# Reshaping a nanobody against a (2Fe-2S) ferredoxin domain

The target is a (2Fe-2S) ferredoxin domain-containing protein from Eubacteriales, possibly represented here by just one domain.

Target sequence: MKFSVCVGSACHVKGSYNVLLTLRQLVEEYSLHDQVEVAQMFCDGECVEGVKVRIDDQEIVSLTGAGTRDFFFEKCGHLIEQQ

Starting nanobody: QVKLEESGGGLVQAGGSLRLSCAASGSTFSIDIMGWFRQAPGKEREFVADIIWPGGGEYYADSVKGRFTIYRDNYKNTVYLQMNSLKPEDTAVYYCNAATVDSPYVYWGQGTQVTVSS

Backbone model:
């Protein structure tokens, strides 16, 4: 699974590095670094309502910093349970 | 404000090596992360590597793992990208970026061209 967090010049990106670091910390905390990649991306200059995150080079969602932990468990919780 | 200056690009044969440098100047005390992106003609700009301090470590795109190494000079606010075993597919303009965790501001350099001939 891959999360690509937008950090580009799409203007008013709020808390993108907070989302990035939170996801990377959770991946490390649950030892998912072989199964989950957290990368940066450059989105195409769109105004951002929140932090855009692309999932597996496909869908794009918008996250707040506060919503990042719940998002991680929604997408990765079954990987943790398999441990 | 932060200014980023990339250097070290050029022409190199496949299998060769280059070292890119990105020097940050200005209000650099707030920078927590620096990294590299690249853009080949007709493609989207893609993540290459980043480094987080203090204590955050390095991250690499899968396409460059084992070949590229990102590292930092603590005294110069300068980040390096050592690129080994270069392939024609690595040909791109390489951009440095810098950011602070406490702020949404992201700073970008002007880019440096890397061309890998077969």
């Amino acid at each position: 699974m891959k999360f690509s967090v937008c950090v580009g010049s799409a203007c008013h990106v709020k808390g993108s590095y907070n989302v990035l670091l939170t996801l990377r910390q959770l991946v490390e905390e649950y030892s998912l670094h072989d199964q989950v990649e957290v990368a940066q991306m450059f989105c195409d200059g769109e105004c951002v309502e929140g932090v855009k995150v692309r999932i597996d080079d496909q869908e794009i969602v918008s996250l707040t910093g506060a919503g990042t932990r719940d998002f991680f468990f929604e997408k990765c919780g079954h990987l943790i349970e398999q441990q | 404000q932060v200014k980023l200056e990339e250097s070290g690009g050029g022409l190199v044969q496949a299998g060769g090596s280059l070292r890119l440098s990105c020097a940050a100047s200005g209000s650099t005390f707030s920078i927590d992360i620096m990294g590299w992106f690249r853009q080949a003609p007709g493609k989207e700009r893609e993540f290459v590597a980043d480094i987080i301090w203090p204590g955050g470590g390095e991250y690499y795109a899968d396409s460059v793992k084992g070949r590229f190494t990102i590292y930092r000079d603590n005294y110069k606010n300068t980040v390096y990208l050592q690129m080994n075993s270069l392939k024609p597919e690595d040909t791109a303009v390489y951009y440095c970026n810098a950011a602070t965790v406490d702020s949404p501001y992201v700073y970008w350099g002007q880019g440096t061209q890397v061309t890998v001939s077969s």

The site spans a helix bearing target Y17, L21 and R24, a strand from E37 to M41, and loop residues such as V7 and F42. The nanobody meets it with its three CDR loops and part of its framework. Numbering is sequential along each chain and follows no antibody scheme. All structures here are computer models, and every binding effect is predicted from them, not measured.

## Y59K and N97P

Binder Y59 in CDR2 rests against target R24, while N97 in CDR3 hydrogen-bonds to target Y17. Is a variant with lysine and proline here predicted to outperform the start?

Result: No, it underperforms, and no reliable pose emerges. Proline cannot supply asparagine's side-chain hydrogen bond, and lysine may repel R24, so either could be responsible.

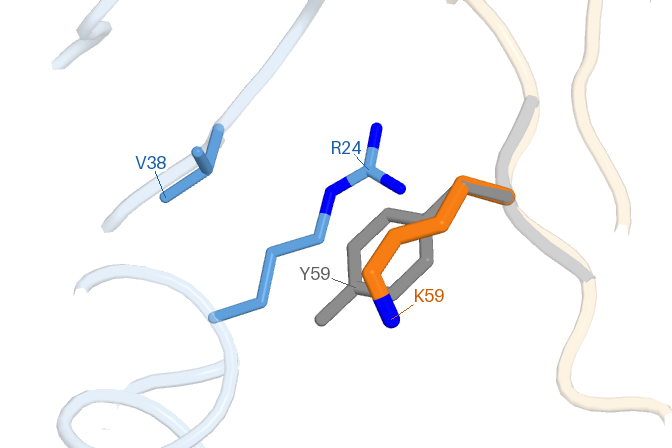
Y59K overlaid on the earlier pose near target R24 and V38, with the old side chain gray, the new one orange and target residues blue. These views use one predicted model apiece and draw its polar contacts as dashes; some don't hold up in repeat predictions, and the text doesn't count them.

## D50I and Y59R

Binder D50 in CDR2 forms a salt bridge with target R24 and a hydrogen bond with Q40, and binder Y59 also touches R24. Does the D50I, Y59R variant bind more tightly?

Result: No, it is predicted to bind far less tightly. Its placement is uncertain, but removing R24's acidic partner while adding a positive charge nearby is probably unfavorable.

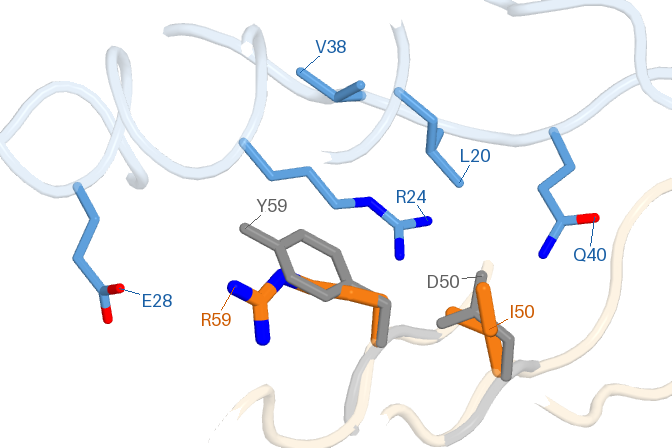
D50I and Y59R on the earlier pose, near target R24, E28 and Q40.

## A99G

Binder A99 in CDR3 sets its methyl group against target Y17. Does trimming it to glycine cost affinity?

Result: Yes, the predicted loss is large, with no dependable pose. In the starting CDR3, the methyl group may help support the loop's shape or its contact with Y17.

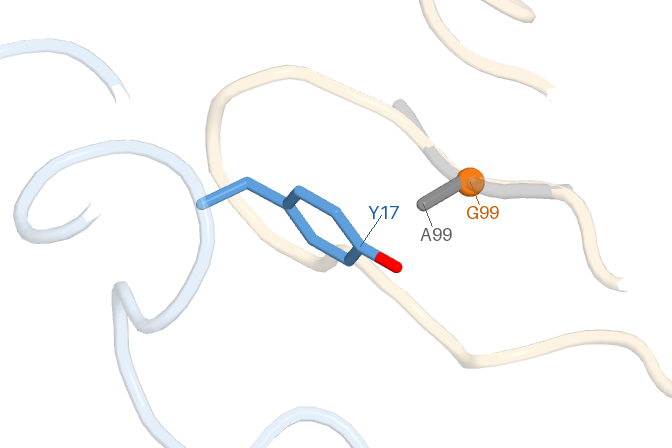
A99G on the earlier pose, beside target Y17.

## D50L and N97E

Binder D50 pairs with target R24 and Q40, and binder N97 with target Y17. Do D50L and N97E together improve on the start?

Result: No, computed binding is far worse, and the new contacts are unclear. Leucine cannot replace aspartate's polar bonds, and glutamate may fit poorly beside Y17.

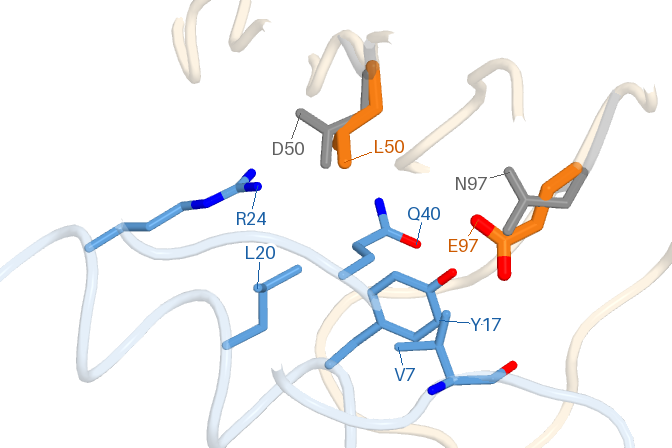
D50L and N97E on the earlier pose, near target Y17, R24 and Q40.

## A99G and V101K

In CDR3, binder A99 touches target Y17 and binder V101 touches target L21. Is binding tighter with glycine and lysine in their places?

Result: No, it is expected to be weaker. Two nonpolar contacts change at once, and without a trustworthy pose their contributions cannot be separated.

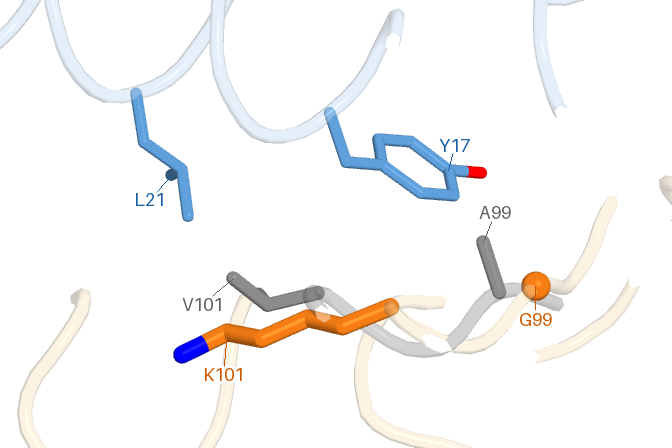
A99G and V101K beside target Y17 and L21.

## D50P and Y59F

Binder D50 and Y59 both meet target R24, and D50 also bonds to target Q40. Does the D50P, Y59F variant outperform the start?

Result: No, it is predicted to underperform, and its position is unresolved. Phenylalanine keeps the ring, so the lost carboxylate or proline's backbone constraint seems the likelier cause.

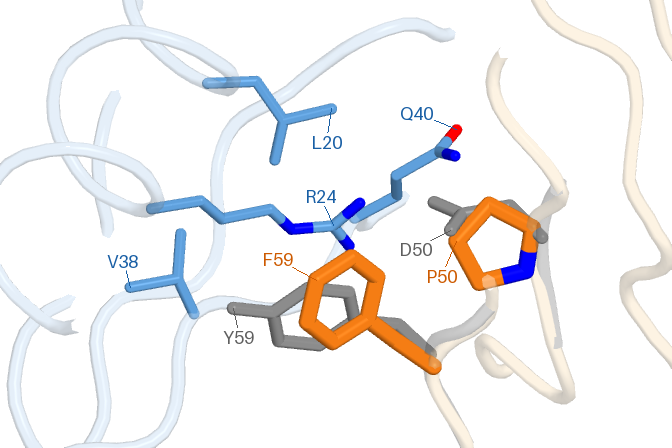
D50P and Y59F on the earlier pose, near target R24, V38 and Q40.

## Y59D

Binder Y59 lies against the positively charged target R24. Is affinity lost when aspartate replaces it?

Result: Yes, predicted affinity falls. No convincing pose shows a new salt bridge, and the short acid may simply cover less of the target than tyrosine does.

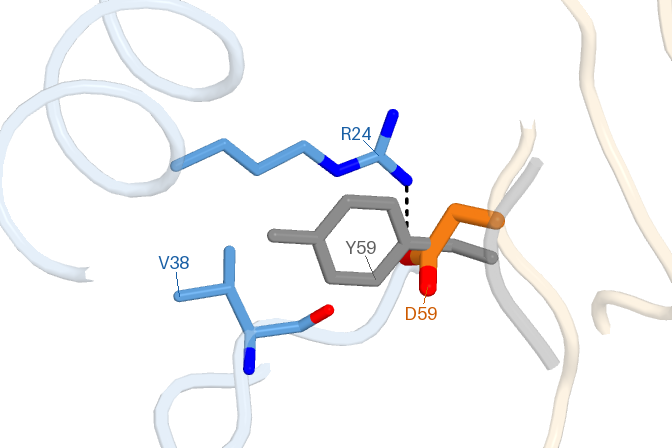
Y59D beside target R24 and V38.

## I33K and Y59N

Binder I33 in CDR1 leans on target Y17, as binder Y59 does on target R24. Do I33K and Y59N tighten binding?

Result: No, modelled binding weakens. The geometry is uncertain, but putting charged and polar groups at two packing positions plausibly loosens the fit.

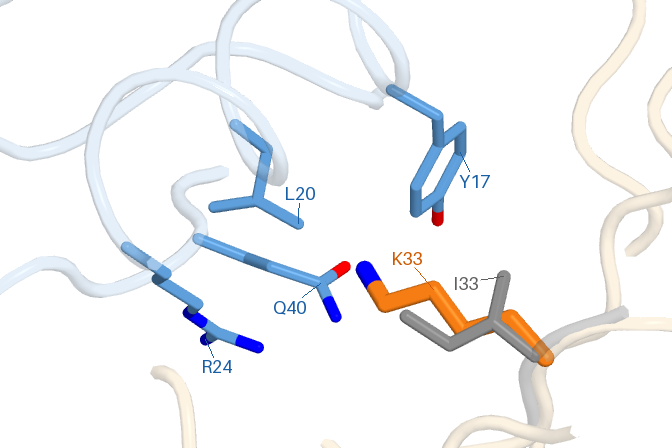
I33K on the earlier pose, near target Y17, L20 and R24.

## P104G

Binder P104 in CDR3 only grazes target V13. Does changing it to glycine sacrifice affinity?

Result: No, predicted affinity is about the same. Glycine just brushes target H12, suggesting a peripheral position. The start remains the best design so far.

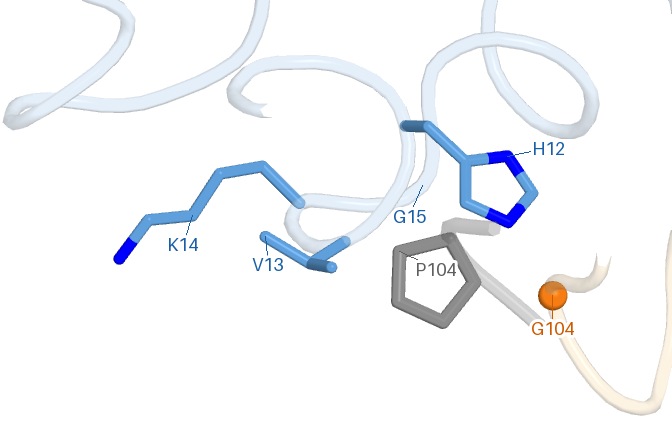
P104G beside target H12, V13, K14 and G15.

## D50L and P104L

Binder D50 bonds to target R24 and Q40, whereas binder P104 hardly reaches target V13. Does leucine at both positions give a better binder?

Result: No, the prediction is far worse, with no settled pose. Since position 104 tolerates at least glycine, suspicion falls mainly on losing D50.

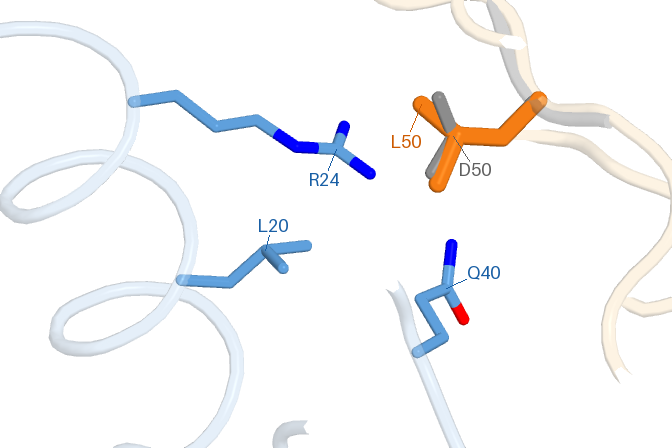
D50L on the earlier pose, near target L20, R24 and Q40.

## V101G and P104N

Binder V101 sits against target L21, and binder P104 skims target V13. Does the V101G, P104N variant hold the target more tightly?

Result: No, less tightly, according to the prediction. Its contacts cannot be assigned, though glycine leaves no side chain for L21, which may contribute.

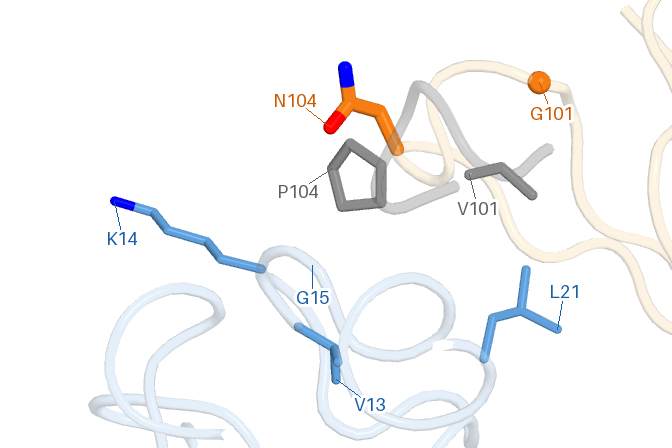
V101G and P104N on the earlier pose, near target V13 and L21.

## Y59F and V101A

Binder Y59 contacts target R24, and binder V101 contacts target L21. Do the modest trims Y59F and V101A cost affinity?

Result: Yes, computed affinity drops, and the pose is doubtful. The missing hydroxyl or alanine's shorter reach could each matter.

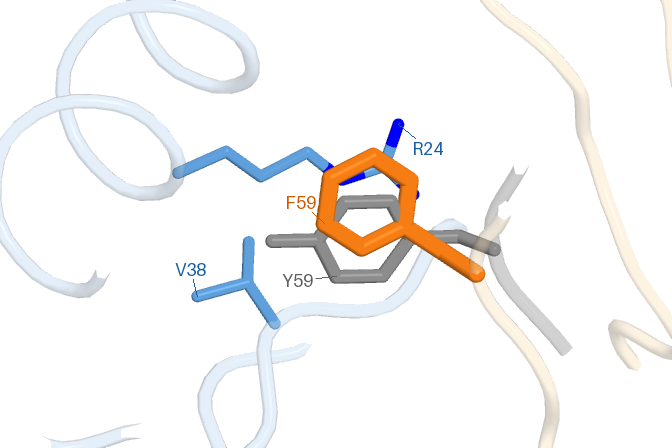
Y59F beside target R24 and V38.

## T100A and V101K

Binder T100 in CDR3 has no lasting target contact, while its neighbor V101 meets target L21. Does the T100A, V101K variant outperform the start?

Result: Yes, predicted binding is far better, and both substitutions are carried forward. The A100 backbone hydrogen-bonds to target H12, while K101 only grazes L21. Binder Y59 gains packing and a hydrogen bond with target V38, and binder D62 gains a backbone hydrogen bond with target E37. Meanwhile, binder R45 loses target F42, and binder N97 and V106 lose target Y17. The benefit may come from this wider rearrangement, and neither substitution can take sole credit.

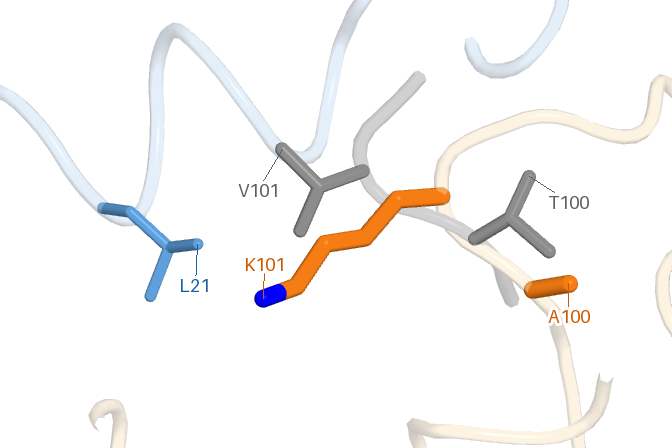
T100A and V101K beside target L21.

## P54G

Binder P54 in CDR2 makes no consistent contact with the target. Does the P54G variant bind more tightly than the best design so far?

Result: No, it is predicted to bind less tightly. Glycine makes no steady contact either, so contacts do not explain the loss. Proline may help hold CDR2 in shape.

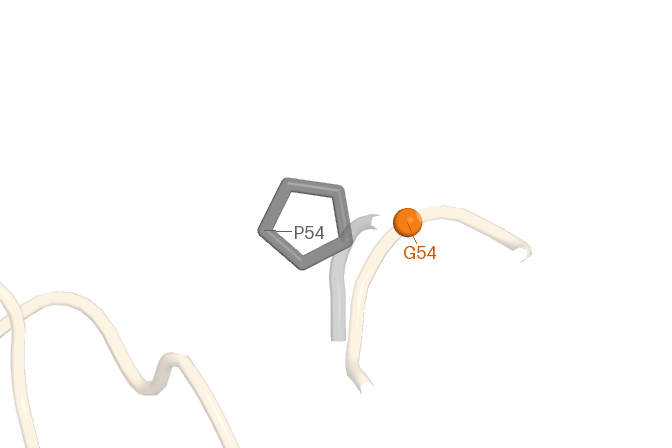
P54G, with no target residue close enough to draw.

## G57R

Binder G57, also in CDR2, has no regular partner on the target. Is affinity lost when it becomes arginine?

Result: No, predicted affinity is roughly preserved. R57 forms a salt bridge with target E28 and touches H33. The pose shifts, adding packing at target L21 and V7 but removing contacts with V38 and A39, and bringing binder E44 near the like-charged target D44. Gains and losses may cancel, and the variant is not kept.

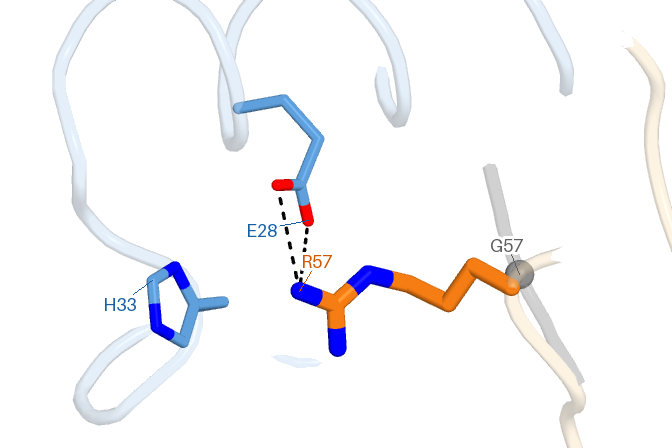
G57R near target E28 and H33, with the old binder laid onto the new pose.

## D50S and V106Q

Binder D50 still bonds to target R24 and Q40, and V106 in CDR3 now rests on target H12. Do D50S and V106Q outperform the best design so far?

Result: No, modelled binding is far worse, without a credible pose. Serine is polar but cannot form the salt bridge, a likely cost, although glutamine may also hurt.

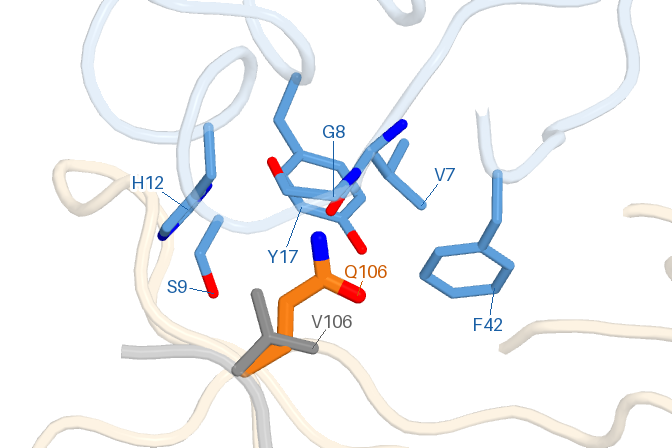
V106Q on the earlier pose, near target V7, H12, Y17 and F42.

## A99G alongside A100 and K101

Binder A99 still lies against target Y17, but the next two residues now differ from the start. Does A99G tighten binding in this setting?

Result: Yes, predicted binding is tighter, and A99G is kept. Glycine scarcely touches Y17, but the pose shifts: binder N97 regains its hydrogen bond to Y17, and binder F37 and R45 meet target V7 and F42, respectively. Hydrogen bonds to target V38 and E37 are lost. The same substitution is very damaging in the starting design, so glycine's flexibility or small size apparently helps only with suitable neighbors.

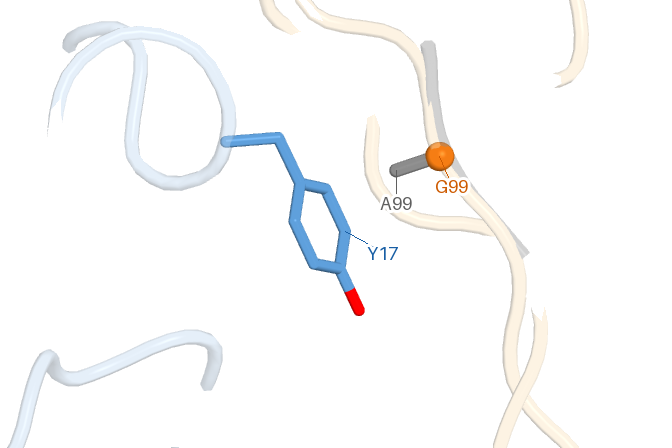
A99G near target Y17, with the old binder laid onto the new pose.

## G57R and Y59L

Binder G57 lacks a steady contact, and binder Y59 rests on target R24. Does combining G57R with Y59L lose affinity?

Result: No, predicted affinity rises, and both are retained. R57 forms a salt bridge with target E28, L59 settles against target E37 and A39, and binder K101 gains contact with target T22. G57R alone is neutral in an earlier design, so leucine's fit against the strand may let the salt bridge pay off, though A99G is now present too.

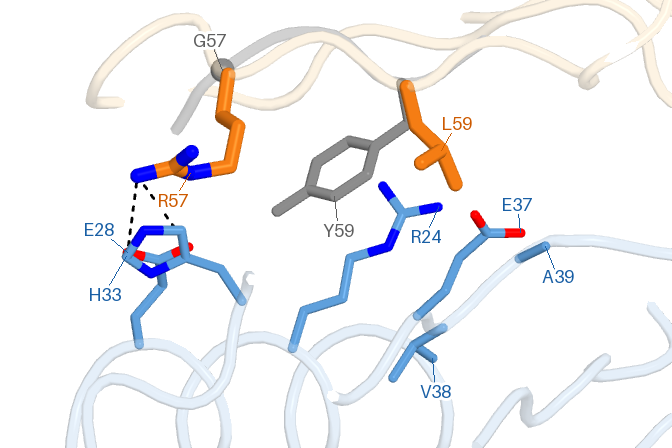
G57R and Y59L near target R24, E28, E37 and A39.

## G99F and P104S

Binder G99 lightly touches target Y17, and binder P104 skims target K14 and G15. Does the G99F, P104S variant outperform the best design so far?

Result: No, it is predicted to underperform. F99 contacts target V7, Y17, L20 and Q40, while S104 brushes H12 and V13. Binder D32 picks up Y17, but binder I33 and N97 lose it, and binder K101 loses its backbone hydrogen bond to target N18. The bulky ring may displace more useful contacts than it adds.

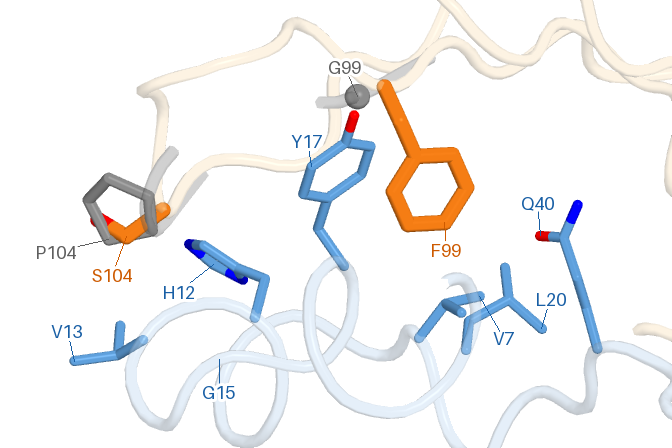
G99F and P104S near target V7, H12, Y17, L20 and Q40.

## What this target wants from a binder

The best design overall carries G57R, Y59L, A99G, T100A and V101K. It is predicted to bind far better than the start, with moderate confidence in its modelled interface.

Final sequence: QVKLEESGGGLVQAGGSLRLSCAASGSTFSIDIMGWFRQAPGKEREFVADIIWPGGRELYADSVKGRFTIYRDNYKNTVYLQMNSLKPEDTAVYYCNAGAKDSPYVYWGQGTQVTVSS

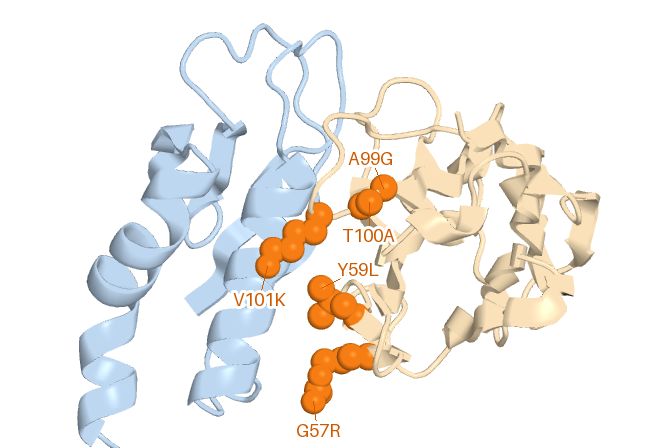
The final complex, with the target pale blue, the binder pale orange and side chains that differ from the start as orange spheres.

The predictions favor nonpolar packing combined with matched polar partners. Binder I33 and V106 cover target Y17, while the framework aromatics F37, F47 and W108 cover the patch formed by target V7, Q40, M41 and F42. Aspartate at binder position 50 pairs with target R24 and Q40, and asparagine at 97 hydrogen-bonds to target Y17 and Q40.

Other preferences come in combinations. Arginine at 57, facing target E28, is favored together with leucine at 59 against the strand. Alanine at 100 is favored with lysine at 101, which ultimately lies along target L21 and T22 and hydrogen-bonds to N18 and Q25. Glycine at 99 helps only once that pair is present.

The predictions argue against replacing D50, since every variant lacking it fares worse, although each carries a second substitution. They also discourage glycine at 54 and aspartate at 59 and, less directly, other charged or small polar residues at 59, a smaller side chain at 101 and a bulky ring at 99.